Q: The target is an ISL3 family transposase from Bacteroidota, possibly one domain of it: MNIKNILFSTQDKFKVVGVENGFDQLRIYVQSKQKNSVCPNCCMPSRKVHSYYTRTFHDLPAFGKASLLFLRSRRFYCLTDECALGVFSERFSTYFSPYKRRTSRLEKKLLNMALNAGGKPAERLCKQLSISISDTILLRLIHNAAIPEQETLTAIGVDDWAYKNRDRYGSILVDLHTRKIIDLLPDREESTLRKWLKEMPGINIITRDRYGKYQKAATKGAPQTQQVTDSKTITVRDGSSEDKATLEVNNPSTRLKETKFRY

The starting minibinder is: QFEDKVSDSEDSVTLEVKYDGKKYTLEYLKENRVILLKDKDNDVIAAKFKDEKIPKEDVVEVLKANFDSLLEQAEEEENQ

The predicted pose of the binder on its target:
Amino acid sequence: MNIKNILFSTQDKFKVVGVENGFDQLRIYVQSKQKNSVCPNCCMPSRKVHSYYTRTFHDLPAFGKASLLFLRSRRFYCLTDECALGVFSERFSTYFSPYKRRTSRLEKKLLNMALNAGGKPAERLCKQLSISISDTILLRLIHNAAIPEQETLTAIGVDDWAYKNRDRYGSILVDLHTRKIIDLLPDREESTLRKWLKEMPGINIITRDRYGKYQKAATKGAPQTQQVTDSKTITVRDGSSEDKATLEVNNPSTRLKETKFRY
Amino acid sequence: QFEDKVSDSEDSVTLEVKYDGKKYTLEYLKENRVILLKDKDNDVIAAKFKDEKIPKEDVVEVLKANFDSLLEQAEEEENQ
């Protein structure tokens, strides 16, 4: 078995054409096996290559070293005469999202670490794993993963989230029906949560801890809501792995008073 | 046999090669410090990284010097 074949699923259309095991990082040259790409404007395929360029991605570390992927990328001519683009960059469904410098699999792990540990603690953990990333970028990953405001929000959970080493906390807001992140607030102040709640008039239920500012914010900002202060409620799981972070927020693993309030 | 068709741009240096009746292209990507071996269809079939930038005056000779090893690497990968 060629070790280069373990980097991507056998179903994926990528191949590794060079690997360098450097002192402090792995450098890996990658090329797509696909012959064509679909124009993002007119949705018609093209096989006519306009030009080549290289995209660089950080990937999951391996063997104690950072991993850099160098992806040979193509621009194609759009073959549809009426199409205004004329030339487009190819796009991939896996690993290599447009306009990104990190693989999707790395970003997923970074998001999970930030949600579980907080911003600054996750930055320190990443450094120990040979991943150079700031807490500012980790916060941006959380904000980018949040669901846009929706008129169907009816039940939310509010809990603490650590920006820094226990010196600064914000609030994380979760949709109790979908288990997805709605928003991350910069502090735990009553006025911040109250203002947020007033912009969301359809909310009927707020799950919170016993923090007095959350109680006051909910009472003033959403006076017709039912407030639930005990995390004993068992959240029904539908089997989706995408809800793991949400389940940890709403999952009181023991139902005892020592239940974890961290997210 | 190496042909005299060399292209030097801001981003890369290319050298065309004809060997055993087949066309190849060697390309050095300056920013990424990588040498590419490409087949007649412009597909990359082997790549070799360099630890340091190759001085401009040495690039063509380094490309020539690495052709055989890159071609051997490409042939071994194709057989697996």

A: All structures and rankings here are computed rather than measured, with changes in binding judged by how a model rates each variant's predicted interface.

Q: The first round puts R33->K/F49->L into the binder. What happens?

A: It ranks far worse than the start, and the model cannot place it reliably. The binder's F49 lies on a strand and rests against the target's E20, R27, I28, Y29 and F70. Leucine is smaller and has no flat ring, so it probably covers that patch less well. Lysine at binder position 33 keeps a positive charge near the target's R27, though it could share the blame.

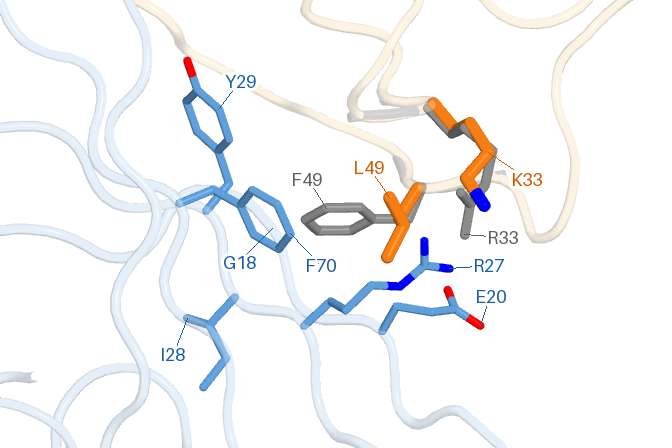
R33->K/F49->L, overlaid on the earlier pose near the target's R27, Y29 and F70, with old side chains gray, new ones orange and target residues blue. These views use one predicted model apiece and draw its polar contacts as dashes; the discussion ignores those that don't recur across predictions.

Q: What about D51->F/E77->R?

A: This pair also ranks far worse, with no dependable pose. The binder's D51 forms a salt bridge with the target's R27, which phenylalanine cannot do. On the binder's helix, E77 pairs with the target's K4 and hydrogen bonds to its N2, and arginine would bring a like charge toward that lysine. Either change could be responsible.

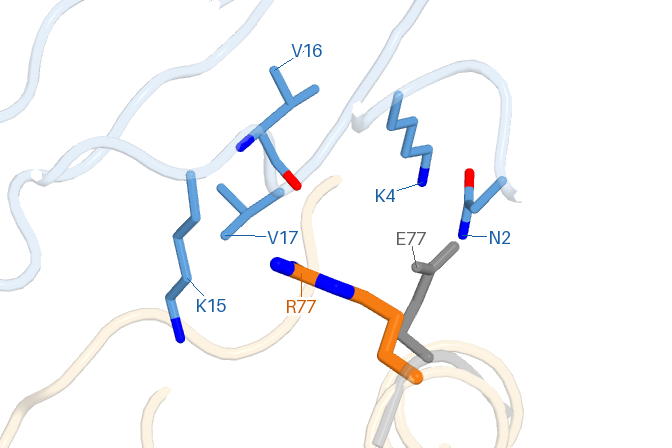
E77->R, overlaid on the earlier pose beside the target's N2, K4 and V17.

Q: How does R33->E/V44->F fare?

A: It ranks far worse, and its position on the target is uncertain. The binder's V44 nestles among the target's V17, Y29, Q31 and R72, with its backbone hydrogen bonded to Q31. Phenylalanine may be too bulky there. Glutamate at binder position 33 would seem to suit the target's R27 better than arginine does, but any benefit is invisible in this pairing.

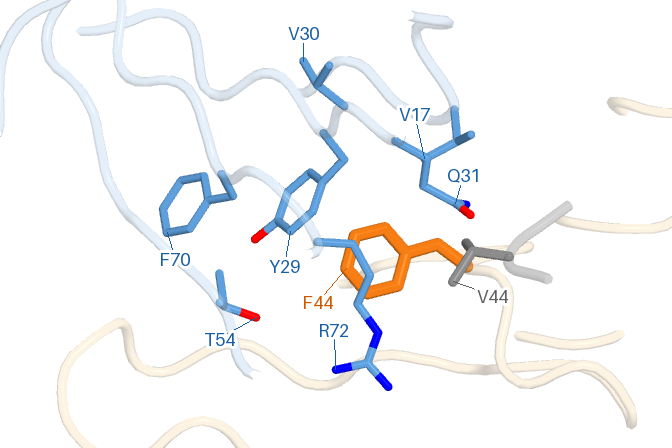
V44->F among the target's V17, Y29, Q31 and R72.

Q: And L15->M/E77->L?

A: The variant ranks far worse and finds no reliable placement. Leucine at binder position 77 cannot keep the polar links to the target's N2 and K4. The binder's L15 is on a strand with no lasting target contact, so methionine might act through the binder's own fold. The contacts do not tell us which matters.

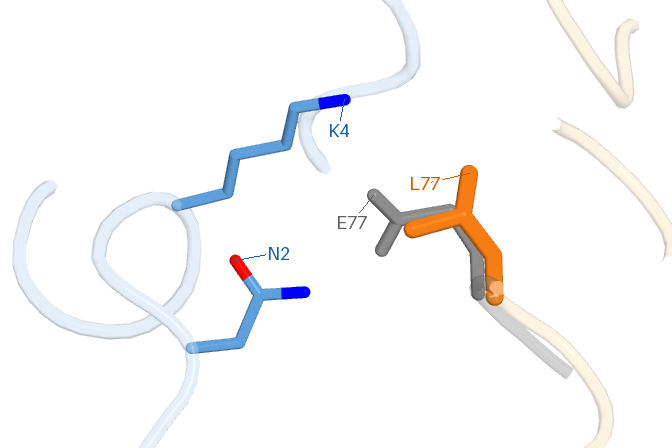
E77->L, overlaid on the earlier pose near the target's N2 and K4.

Q: The next round tries V34->D/E77->K. What comes of it?

A: Far worse is how it ranks, again without a trustworthy pose. The binder's V34 leans on the target's Y29. Aspartate would put a charge against that ring, and it is also less suited to a strand than valine. Lysine at binder position 77 reverses the charge facing the target's K4. Both are plausible costs, and the starting design stays.

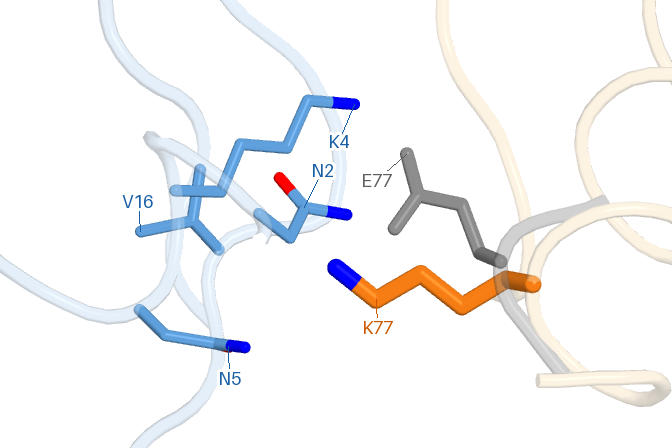
E77->K, overlaid on the earlier pose near the target's N2 and K4.

Q: What does D11->N/N42->G do?

A: It ranks worse, though less severely. The binder's N42 sits in a loop, touching the target's Y52 and hydrogen bonding to its R72 through both side chain and backbone. Glycine keeps only the backbone bond. Binder position 11 makes no regular target contact in either form, so the missing asparagine side chain is the likelier cause. A new hydrogen bond from the binder's Q80 to the target's N2 does not make up the difference.

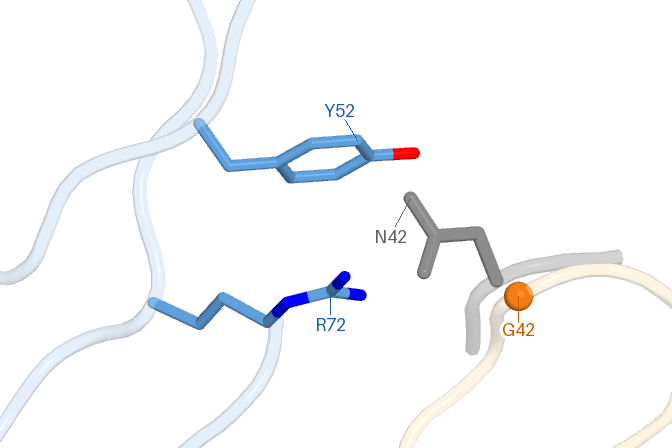
N42->G beside the target's Y52 and R72.

Q: How about K30->Y/E77->L?

A: This one ranks better and becomes the best design so far. The binder's L77 gives up the links to the target's N2 and K4 and settles against its V17, a natural nonpolar partner. Binder position 30, in a loop, has no sustained target contact before or after, and the binder's V44 stops packing against the target's Q31.

The salt bridge to the target's K4 is evidently dispensable here. Since E77->L also appears in the poorly ranked pair with L15->M, its companion matters, and the gain cannot be assigned to leucine alone.

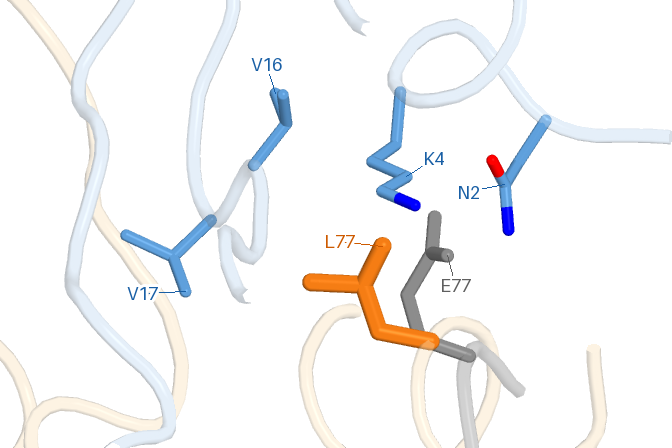
E77->L near the target's N2, K4 and V17.

Q: With those two carried forward, what does D41->I/D51->L give?

A: It ranks far worse than the best design so far, and the model loses confidence in the pose. The binder's D41 only grazes the target's Y52, while its D51 holds the salt bridge to the target's R27. Both nonpolar replacements of D51 accompany large drops, which suggests that the bridge is valuable despite the like charge of the target's nearby E20. Neither is tested alone, however.

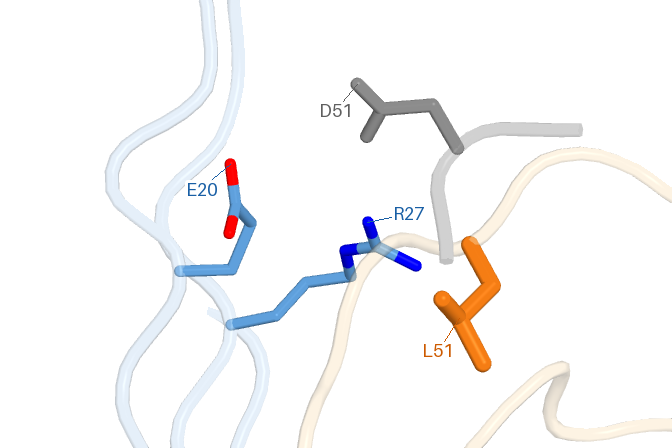
D51->L, overlaid on the earlier pose by the target's E20 and R27.

Q: And L29->G/K50->R?

A: That ranks far worse, although the visible contacts change little. The binder's L29 brushes the target's Y29 and T54, and glycine loses this light touch. Arginine at binder position 50 skims the target's R27 much as lysine does. Because L29 is on a binder strand, glycine may loosen the sheet that presents the binding face, but that is an inference.

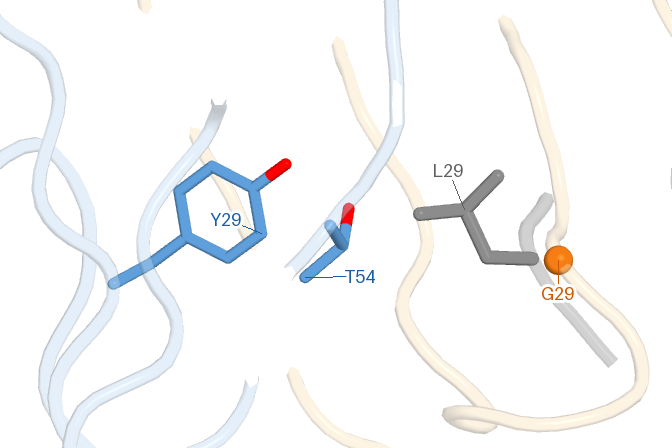
L29->G near the target's Y29 and T54.

Q: What is the result of D58->E/Q73->H?

A: The pair ranks better, and both substitutions join the best design so far. Both lie on the binder's helix, where position 58 makes no persistent target contact. The binder's Q73 hydrogen bonds to the backbone of the target's V17, whereas histidine only lightly meets the target's V17 and G18. The contacts do not explain the gain. Glutamate generally suits a helix better than aspartate, which may contribute.

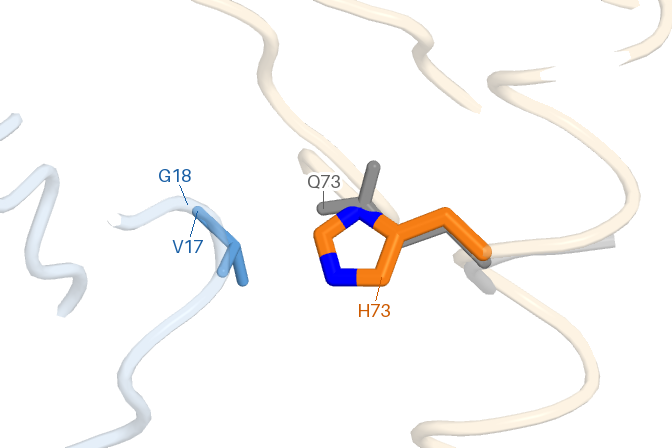
Q73->H beside the target's V17 and G18.

Q: From there, how does I45->V/A46->S do?

A: It ranks far worse, modest as the substitutions look. Both binder positions have only glancing contact with the target's V17, before and after. The losses appear elsewhere: the binder's N32 drops its hydrogen bond to the target's T56, and the backbone of the binder's K50 drops its bond to the target's R27. The edited strand also carries the binder's A47 and F49, so a small shift in it may spread across the interface.

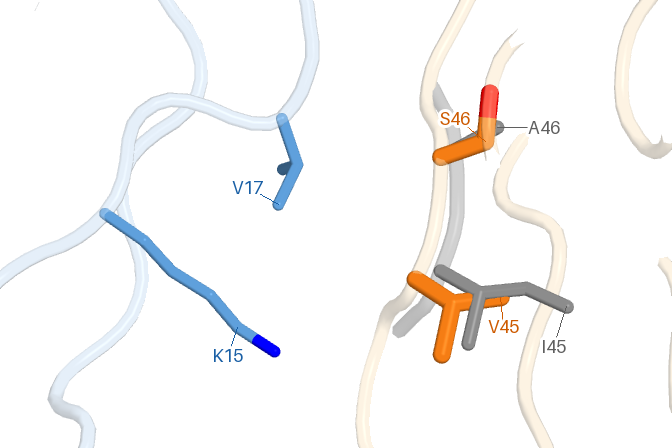
I45->V/A46->S near the target's K15 and V17.

Q: What about N32->E/R33->E?

A: The design ranks far worse and has no convincing placement. The binder's N32 hydrogen bonds to the target's T56 and rests on its F70, a setting that may suit a neutral amide better than a longer, charged glutamate. As before, reversing the charge at binder position 33 brings no visible benefit, despite the target's nearby R27.

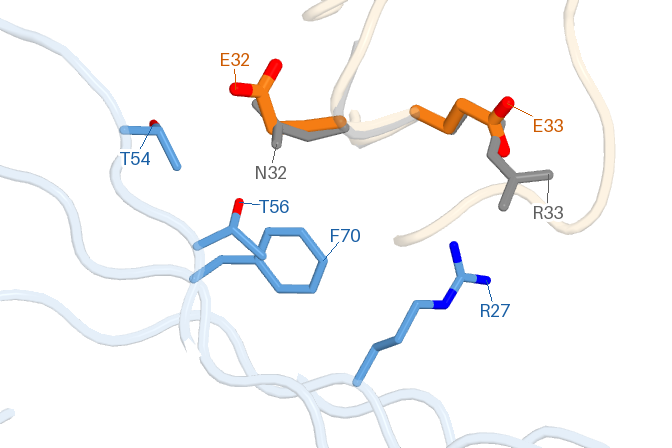
N32->E/R33->E, overlaid on the earlier pose near the target's R27, T56 and F70.

Q: How does D41->M/V44->I turn out?

A: It ranks far worse, with the pose left unresolved. The binder's V44 now packs against the target's V17 and R72, still with its backbone bonded to the target's Q31. Isoleucine adds just one carbon, so together with the phenylalanine result this hints at a tight space. But the binder's D41, at the edge of the target's Y52, also turns nonpolar in both poorly ranked variants that change it, so it could matter too.

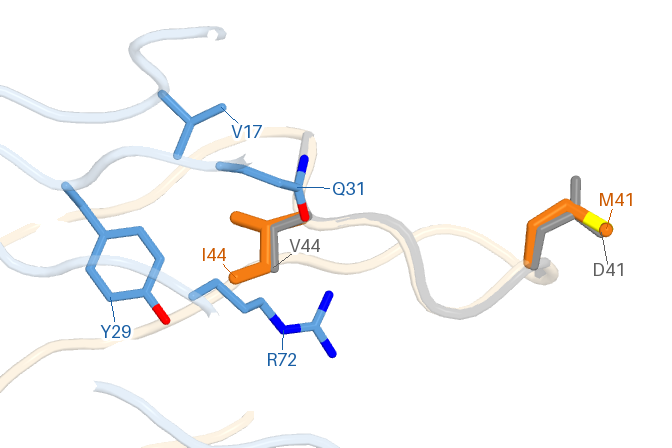
D41->M/V44->I, overlaid on the earlier pose near the target's V17, Q31 and R72.

Q: And A46->L/F49->W?

A: These rank far worse, and no reliable complex emerges. Tryptophan keeps binder position 49 aromatic but may overfill the space by the target's R27, Y29 and F70. Leucine adds bulk where the binder's A46 just reaches the target's V17. With both smaller and larger replacements faring badly, phenylalanine looks well matched, although each comes with another substitution.

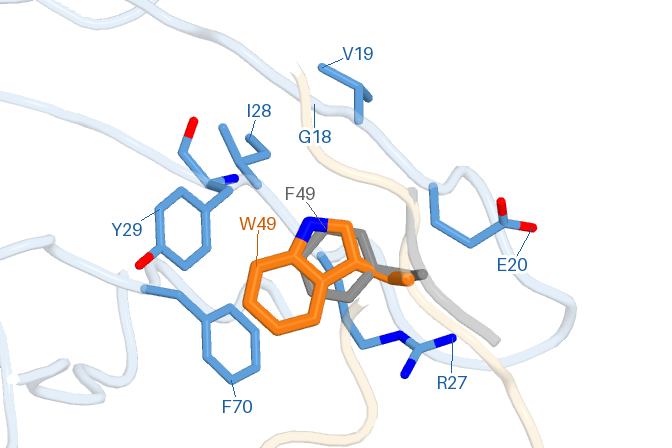
F49->W, overlaid on the earlier pose by the target's E20, R27, Y29 and F70.

Q: What happens with Q1->M/N42->G?

A: It ranks far worse. Glycine at binder position 42 again keeps the backbone bond to the target's R72 but loses the side-chain bond and the contact with the target's Y52. The binder's N32 also loses its bond to the target's T56, while its Q80 gains contact with the target's N2. Binder position 1 has no stable target contact, so the two drops with N42->G point toward the asparagine.

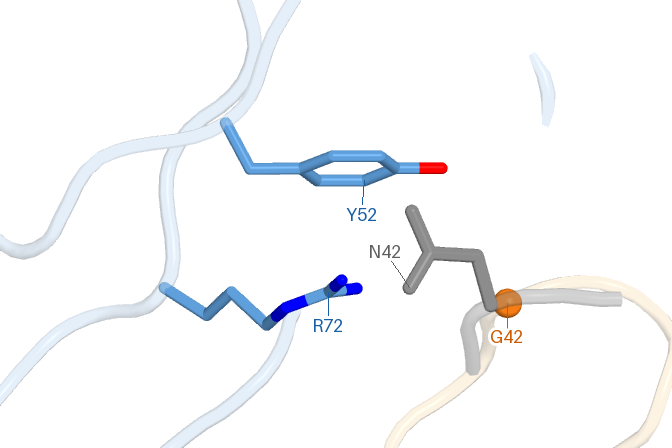
N42->G next to the target's Y52 and R72.

Q: Which design is best overall?

A: It carries K30->Y/D58->E/Q73->H/E77->L, ranks far better than the start and has a confidently predicted interface: QFEDKVSDSEDSVTLEVKYDGKKYTLEYLYENRVILLKDKDNDVIAAKFKDEKIPKEEVVEVLKANFDSLLEHAEELENQ

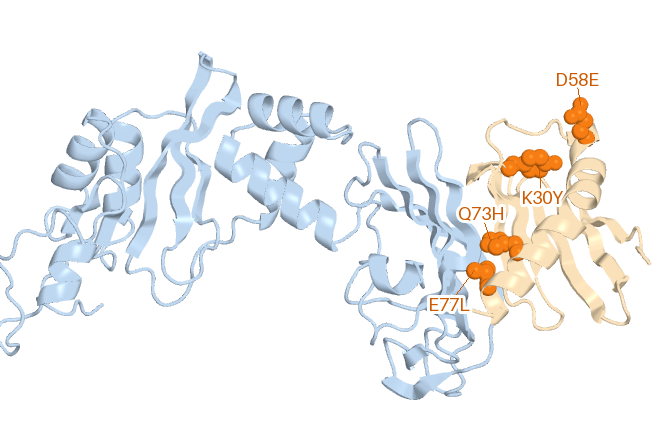
The whole final complex, with the target pale blue, the binder pale orange and side chains that differ from the start as orange spheres.

Q: What does this target want from a binder?

A: The predictions favor a binder strand lying along the target's sheet, with the binder's A47 joined backbone to backbone with the target's V17. They favor phenylalanine at binder position 49 against the target's R27, Y29 and F70, and compact valine at 44 by the target's V17 and R72. Nonpolar side chains at binder positions 34 and 36 cover the target's Y29.

Around that center, the favored polar residues are the binder's N42 against the target's Y52 and R72, its N32 against the target's T56 and F70, and its D51 paired with the target's R27. On the binder's helix, leucine at 77 can meet the target's V17 in place of a salt bridge.

The predictions disfavor resizing binder positions 44 and 49, glycine at 29 or 42, nonpolar residues at 41 and 51, new negative charges at 32 to 34, positive charge at 77, and even mild changes at 45 and 46. Because every substitution comes in a pair, these preferences are inferences about individual positions.